User: The target is a rhodanese-related sulfurtransferase from Parachlamydiales: MGRYTACSRSFSSWGSKTSSTLGNAMKKNETDNFSWLQEWFYKNCNGDWEHNTNIRIVNLDNPGWGVFINVSETVLENKKFQIIDDYRTENDWIYCVVENQQFKAAGGPFNLLEMLRVFKDWAES

The starting design is a nanobody: QVQLVESGGGLVQAGGSLRLSCAASGSDVFGGTMGWYRQAPGKQRELVAAITIPGNTDYADSVKGRFTISRDNAKNTVYLQMNSLKPGDTAVYYCNLETQEYAIKETYWGQGTQVTVSS

The predicted pose of the binder on its target:
Amino acid sequence: MGRYTACSRSFSSWGSKTSSTLGNAMKKNETDNFSWLQEWFYKNCNGDWEHNTNIRIVNLDNPGWGVFINVSETVLENKKFQIIDDYRTENDWIYCVVENQQFKAAGGPFNLLEMLRVFKDWAES
Amino acid sequence: QVQLVESGGGLVQAGGSLRLSCAASGSDVFGGTMGWYRQAPGKQRELVAAITIPGNTDYADSVKGRFTISRDNAKNTVYLQMNSLKPGDTAVYYCNLETQEYAIKETYWGQGTQVTVSS
Repeated sequence: MGRYTACSRSFSSWGSKTSSTLGNAMKKNETDNFSWLQEWFYKNCNGDWEHNTNIRIVNLDNPGWGVFINVSETVLENKKFQIIDDYRTENDWIYCVVENQQFKAAGGPFNLLEMLRVFKDWAES
Repeated sequence: QVQLVESGGGLVQAGGSLRLSCAASGSDVFGGTMGWYRQAPGKQRELVAAITIPGNTDYADSVKGRFTISRDNAKNTVYLQMNSLKPGDTAVYYCNLETQEYAIKETYWGQGTQVTVSS
């Protein structure tokens, strides 16, 4: 059963399955949080800003993720941000702040996409 | 550059309590584990307690049940509540911050605060 191919994707079928909601599920009405961040970065590029800024995503030894996004000289530069300090479990938590014109977030091992959504929601609000 | 400022040390009788505070300031202090180490004269510096951003703690065996570490993430401040103090707890207590913002662990130390426990 199952020859699997695709150079940029592996196709596989292990018993069932494959299963199931694989490959369908995503709501097509939503830009995923990474794609949105790519567009936001591109929209802010002006030949100068991108040379003096950075976006960093790093792992933490807790374990978890850190996200750092410079917002100086963007429309977000002076936009208020409500601090988020949301502890659920030791592996499911986020802490988000804007400080010194930088969005800063830390979270658990599975909270990376959530932290990117927080940034997106703030930027669009 | 990161600065750590400790406070709350002093002289206390055995059985008493003290609360230490350490505030971190400067760029790039975010995302770090904070903690307390101590050093008595003639001894090596040893871990007392550490706390992560979500609140996971680690304690030296010698202080378990007597000391409690806590933190306020919004203020980048860590606290050490020290109860049932013993003369053997006498030391200089140093605040510690370990960061990993650039995938390289960086370690920062305060200047220390003296705790003296008299019998």

How does it sit on the target?

Advisor: It has no reliable predicted placement. All structures and binding outcomes here are computational estimates, not measurements. Numbering runs sequentially along each chain, without an antibody scheme.

User: If the binder's isoleucine 53 goes to threonine and tyrosine 102 to leucine, would you call the result stronger or weaker?

Advisor: Weaker, by prediction. Neither design settles into a clear pose, so contacts cannot explain why. The starting design remains the baseline.

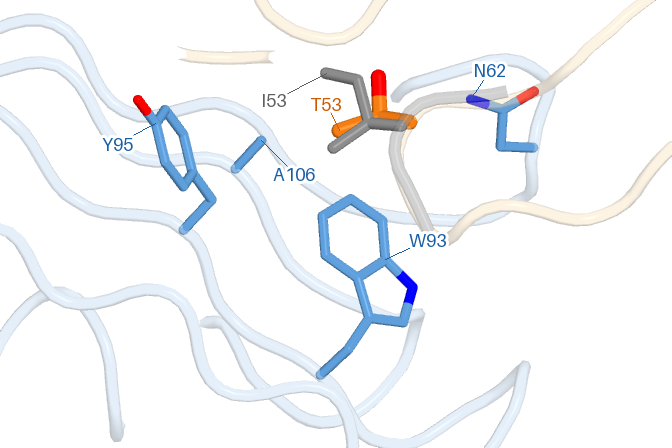
Isoleucine 53 to threonine, with the old side chain gray, the new one orange, and target Asn62, Trp93, Tyr95 and Ala106 blue. Throughout, dashed lines are the polar contacts of just the one model drawn; the text counts only contacts that most of the models share.

User: Is the tyrosine 102 to serine variant predicted to bind more strongly?

Advisor: Yes, it appears to. The nanobody now takes a definite pose, with Ser102, in its CDR3 loop, grazing target Arg56. So faint a contact hardly explains the gain. This becomes the baseline.

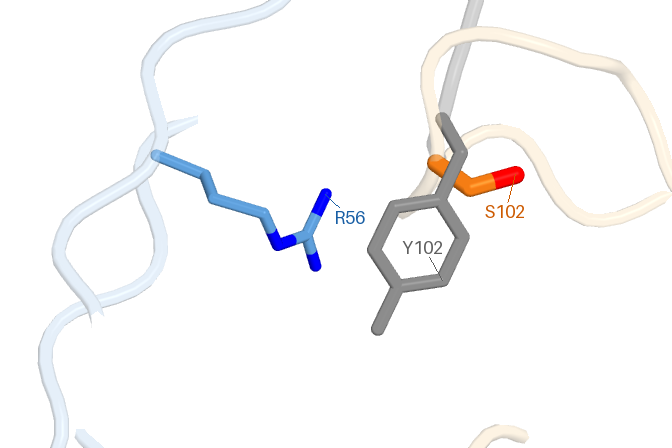
Tyrosine 102 to serine, with target Arg56.

User: Does changing glutamate 101 to aspartate and alanine 103 to glycine make it a weaker binder?

Advisor: No, a stronger one is predicted. In CDR3, the shorter Asp101 keeps the backbone hydrogen bond to target Arg56 and the contact with target Phe68, but gives up a salt bridge to target Lys104. Gly103 brushes target Val58, where alanine had no lasting contact, and binder Gln100 loses a hydrogen bond to target Asp61. The loop may fit more easily, though neither mutation can be credited alone. Both carry forward.

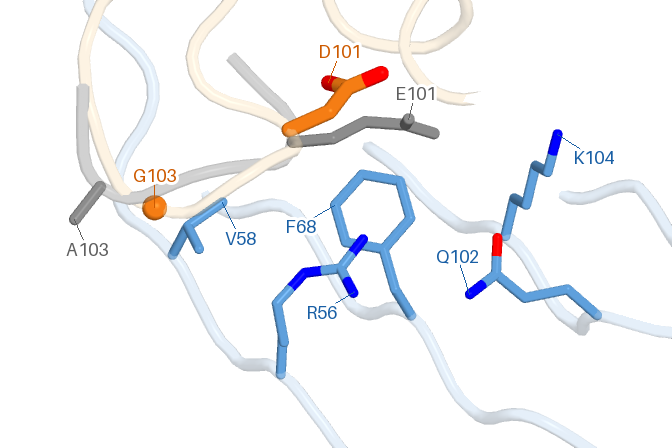
Glutamate 101 to aspartate and alanine 103 to glycine, with target Arg56, Val58, Phe68 and Lys104.

User: What happens to binding with glutamate 98 to arginine?

Advisor: It is predicted to go down. This CDR3 mutation removes a negative charge near target Asp61, but arginine scarcely reaches that residue. Binder Thr33 gains a hydrogen bond to Asp61, while binder Gln100 loses its bond to the Asp61 backbone and binder Lys105 loses its salt bridge there. Those losses may outweigh the relief from repulsion. The baseline stays.

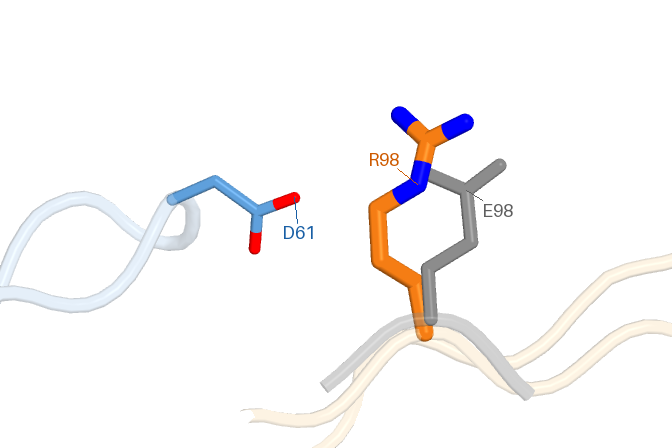
Glutamate 98 to arginine, with target Asp61.

User: Does a design with serine 27 to glutamine, phenylalanine 30 to arginine and threonine 52 to glutamate lose affinity?

Advisor: Yes, predicted affinity falls sharply, and the pose becomes uncertain. In the baseline's CDR1, Ser27 skims target Lys104, and Phe30 nestles among target Phe68, Tyr95, Val97, Lys104, Ala105 and Ala106. Thr52, in CDR2, rests against target Asn62. A charge probably suits the largely nonpolar Phe30 site poorly, but the other mutations may contribute. None is kept.

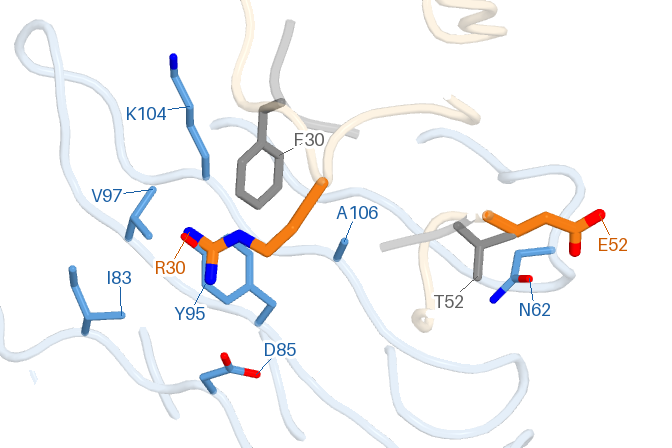
Phenylalanine 30 to arginine and threonine 52 to glutamate, overlaid on the earlier pose, with target Asn62, Tyr95, Val97 and Lys104.

User: With aspartate 101 to glutamine and serine 102 to glycine, would you call the binder stronger or weaker?

Advisor: Much weaker, as modelled, so both are dropped. The original pair contacts target Arg56 and Phe68, whereas the variant has no dependable placement. A longer side chain beside a flexible glycine might unsettle CDR3.

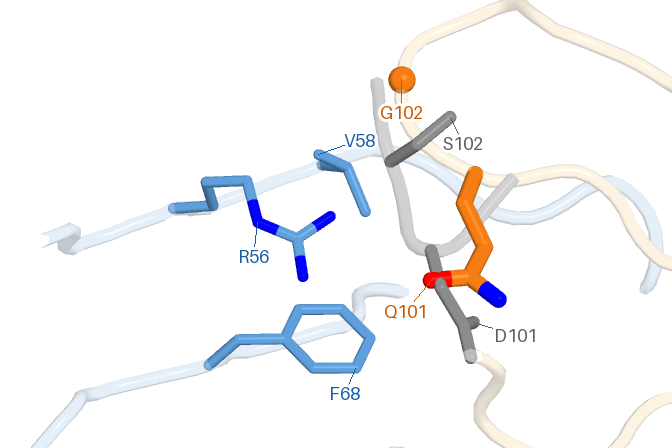
Aspartate 101 to glutamine and serine 102 to glycine, with target Arg56, Val58 and Phe68.

User: Is a design with phenylalanine 30 to leucine and proline 54 to glycine predicted to bind more strongly?

Advisor: No, it appears far weaker and lacks a clear pose. In the baseline, Pro54 in CDR2 lies against target Tyr87 and Trp93. Glycine offers neither proline's surface nor its rigidity, and leucine may underfill the Phe30 site. Either could be responsible, and neither is kept.

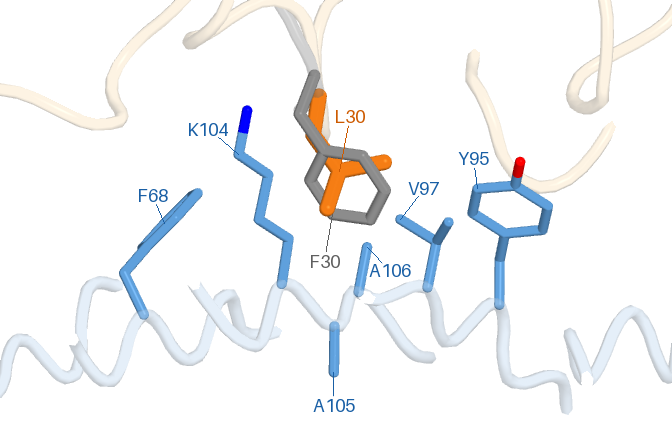
Phenylalanine 30 to leucine, with target Phe68, Tyr95, Val97 and Lys104.

User: Does serine 102 to methionine make this a weaker binder?

Advisor: Yes, much weaker in the prediction, with no settled pose. Serine only grazes target Arg56, so losing that contact does not account for such a drop. The baseline keeps serine.

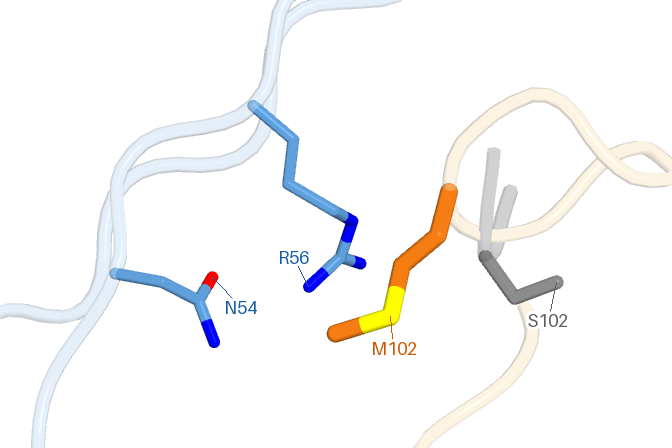
Serine 102 to methionine, overlaid on the earlier pose, with target Asn54 and Arg56.

User: What happens with threonine 52 to isoleucine and aspartate 101 to phenylalanine?

Advisor: Computed binding drops steeply, and the placement becomes unreliable. The baseline's small polar residues meet target Asn62, Arg56 and Phe68. Larger nonpolar replacements may fit those partly polar surroundings badly. Both are discarded.

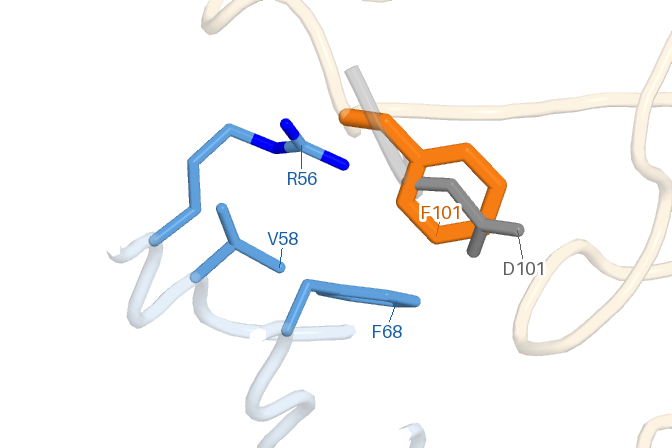
Aspartate 101 to phenylalanine, with target Arg56, Val58 and Phe68.

User: Does combining glycine 31 to alanine, isoleucine 53 to leucine and glutamate 98 to arginine lose affinity?

Advisor: No, it gains predicted affinity. Ala31 in CDR1 presses against target Leu60, which glycine hardly reached. Leu53 in CDR2 keeps isoleucine's contacts with target Trp93 and Tyr95, and Arg98 removes the like charge near target Asp61 while only brushing it. Since Arg98 alone fared worse, the benefit plausibly involves Ala31, Leu53 or both. All three enter the baseline.

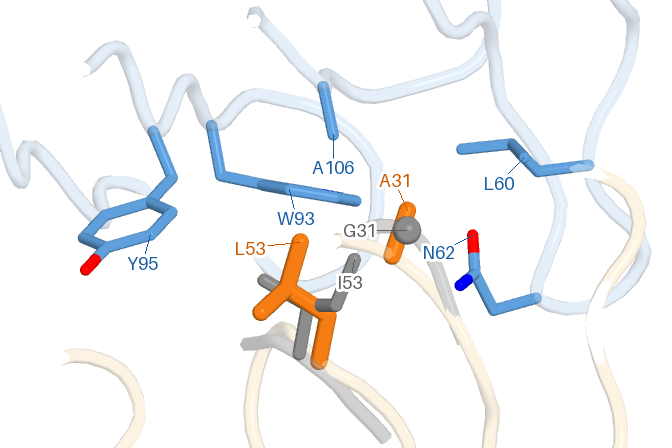
Isoleucine 53 to leucine and glycine 31 to alanine, with target Leu60, Trp93 and Tyr95.

User: If leucine 53 goes to phenylalanine, proline 54 to alanine and glutamine 100 to asparagine, is the result stronger or weaker?

Advisor: Far weaker, by prediction. Phe53 adds contact with target Ala106, and both it and binder Asn56 gain hydrogen bonds to target Asn62. However, Ala54 no longer reaches target Tyr87, and the shorter Asn100 keeps a bond to target Asn59 but loses Leu60 and Asp61. Binder Phe30 also loses target Val97, and binder Asn73 loses target Tyr95. The losses seem to dominate, and the baseline stands.

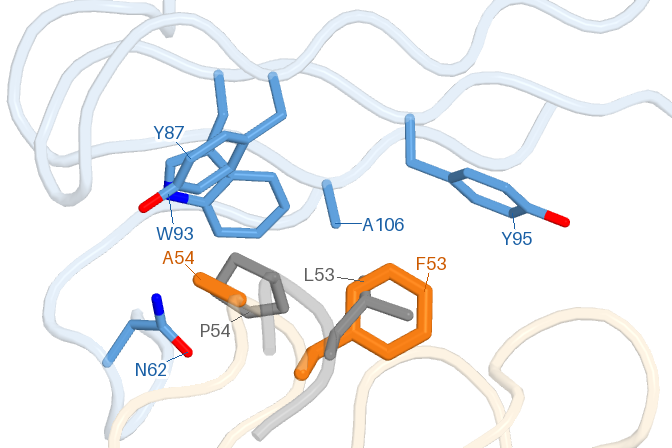
Leucine 53 to phenylalanine and proline 54 to alanine, with target Asn62, Tyr87, Trp93 and Tyr95.

User: Is the variant with phenylalanine 30 to histidine and serine 102 to aspartate predicted to bind more strongly?

Advisor: No, it appears much weaker, with no trustworthy pose. Histidine is more polar than phenylalanine and may suit the patch around target Phe68 poorly. Aspartate could in principle pair with target Arg56, but nothing here shows that it does. Neither carries forward.

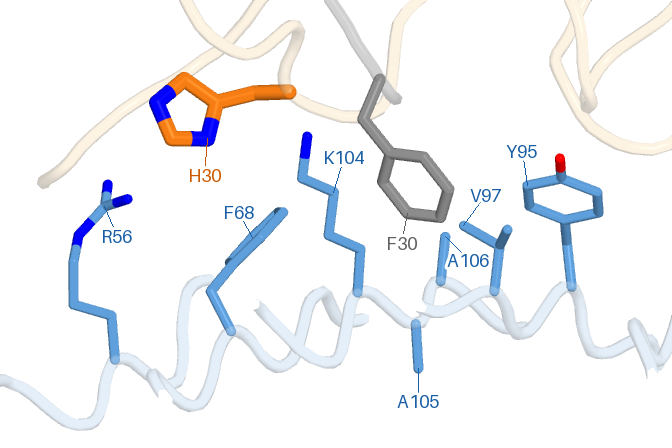
Phenylalanine 30 to histidine, with target Phe68, Tyr95, Val97 and Lys104.

User: Do phenylalanine 30 to tryptophan and threonine 52 to methionine weaken the binder?

Advisor: Yes, it is expected to be weaker. Trp30 meets the same target residues as phenylalanine, Met52 still rests on target Asn62, and binder Lys105 gains contact with target Asp61. These contacts leave the decline unexplained, though extra bulk is a possible cause. The baseline is unchanged.

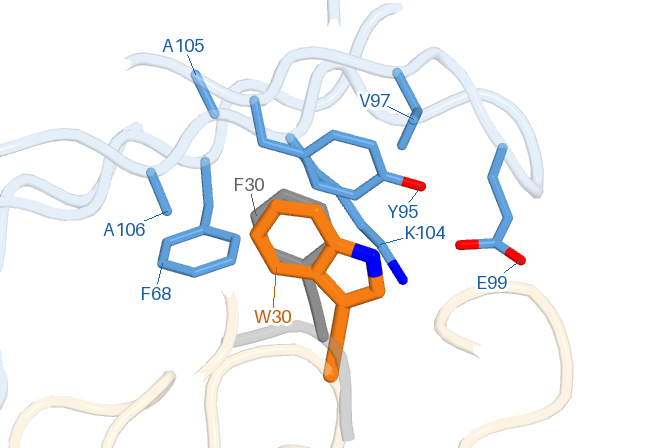
Phenylalanine 30 to tryptophan, with target Phe68, Tyr95, Val97 and Lys104.

User: What happens with leucine 53 to isoleucine and glycine 103 to serine?

Advisor: Modelled binding goes far down. Ile53 holds target Trp93 but loses Tyr95, Ser103 lacks glycine's light touch on target Val58, and binder Ala31 loses its packing against target Leu60. Isoleucine reached Tyr95 in an earlier baseline, so the trouble probably depends on its neighbours or on Ser103. Both are dropped.

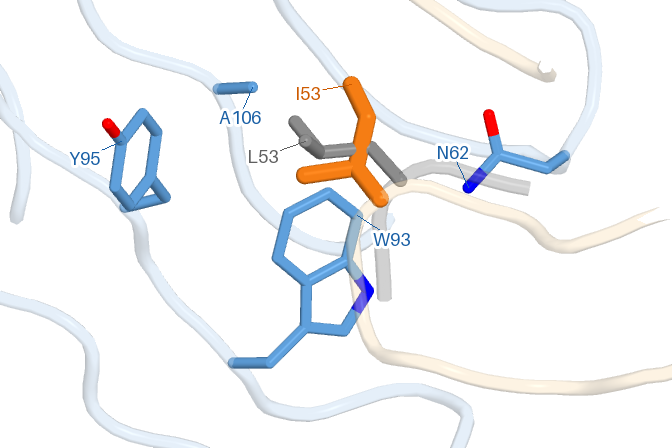
Leucine 53 to isoleucine, with target Asn62, Trp93, Tyr95 and Ala106.

User: Does pairing phenylalanine 30 to histidine with leucine 53 to isoleucine lose affinity?

Advisor: Yes, a great deal of predicted affinity is lost, along with any clear pose. Both original residues lean on target Tyr95, so the pair may disturb one continuous nonpolar patch. Neither is retained.

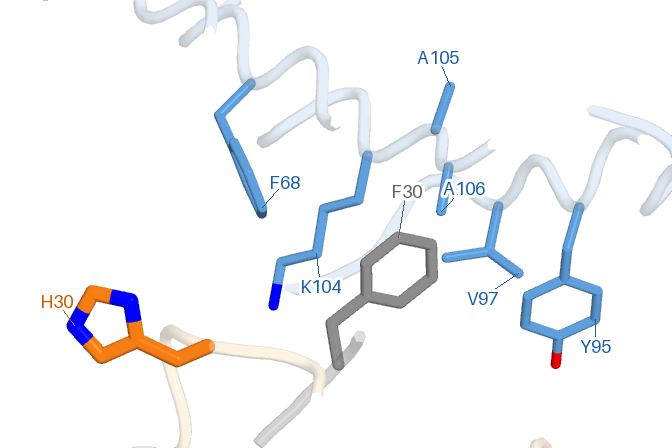
Phenylalanine 30 to histidine, overlaid on the earlier pose, with target Phe68, Tyr95 and Val97.

User: With threonine 99 to serine and serine 102 to tyrosine, would you call the result stronger or weaker?

Advisor: Stronger, as computed. Position 99 in CDR3 has no persistent target contact either way, but Tyr102 lies against target Arg56, and aromatic rings often pair well with arginine. Binder Gln100 gains a hydrogen bond to target Asn62, and binder Lys105 gains contact with target Asp61. Replacing this tyrosine with serine helped the starting design, so its value apparently depends on the surrounding sequence. Both mutations join the baseline.

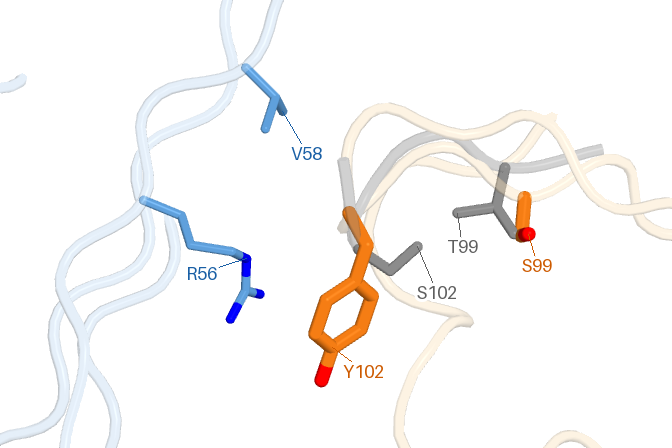
Serine 102 to tyrosine and threonine 99 to serine, with target Arg56 and Val58.

User: Is a design with leucine 53 to valine, proline 54 to valine and tyrosine 102 to phenylalanine predicted to bind more strongly?

Advisor: No, it appears far weaker and cannot be placed reliably. The valines may spoil the fit of CDR2 against target Tyr87, Trp93 and Tyr95, while phenylalanine removes the hydroxyl from the ring beside target Arg56. Their effects cannot be separated, and none is kept.

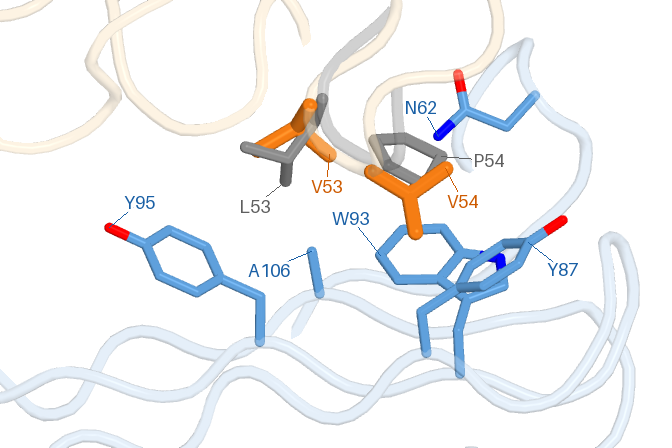
Leucine 53 to valine and proline 54 to valine, with target Tyr87, Trp93 and Tyr95.

User: Which design is best overall?

Advisor: The current baseline, which has a confidently modelled interface and is predicted to bind far better than the start. It carries Ala31, Leu53, Arg98, Ser99, Asp101 and Gly103, with Tyr102 restored: QVQLVESGGGLVQAGGSLRLSCAASGSDVFAGTMGWYRQAPGKQRELVAAITLPGNTDYADSVKGRFTISRDNAKNTVYLQMNSLKPGDTAVYYCNLRSQDYGIKETYWGQGTQVTVSS

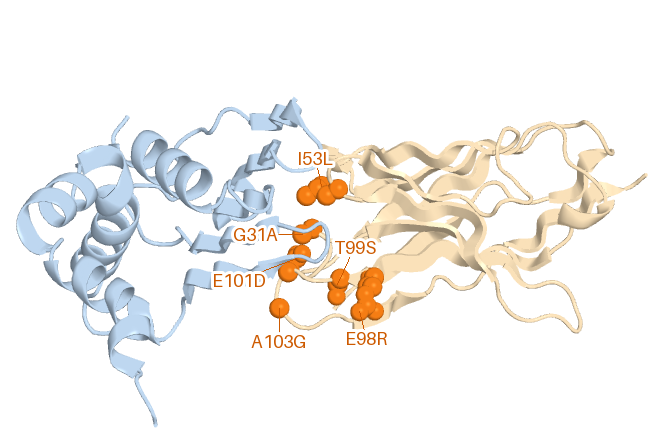
The final complex, with the target pale blue, the binder pale orange, and side chains that differ from the start as orange spheres.

User: What does this target want from a binder?

Advisor: The predictions favor closely fitted nonpolar side chains across the target's strands. Binder Phe30 occupies the patch around target Phe68, Tyr95 and Val97, and the small Ala31 meets target Leu60. Binder Leu53 and Pro54 cover target Tyr87, Trp93 and Tyr95, with framework Asn73 also against Tyr95.

In CDR3, they favor Gln100 for hydrogen bonds to target Asp61 and Asn62, a short Asp101 with its backbone bond to target Arg56, glycine at 103, and Lys105 against target Asp61. Tyr102 suits target Arg56 in the final setting.

They disfavor designs with charged, polar, smaller or bulkier replacements for Phe30, larger residues at 52 or 101, methionine at 102, or no proline at 54. Most of these mutations come in combinations, so the individual preferences remain inferences.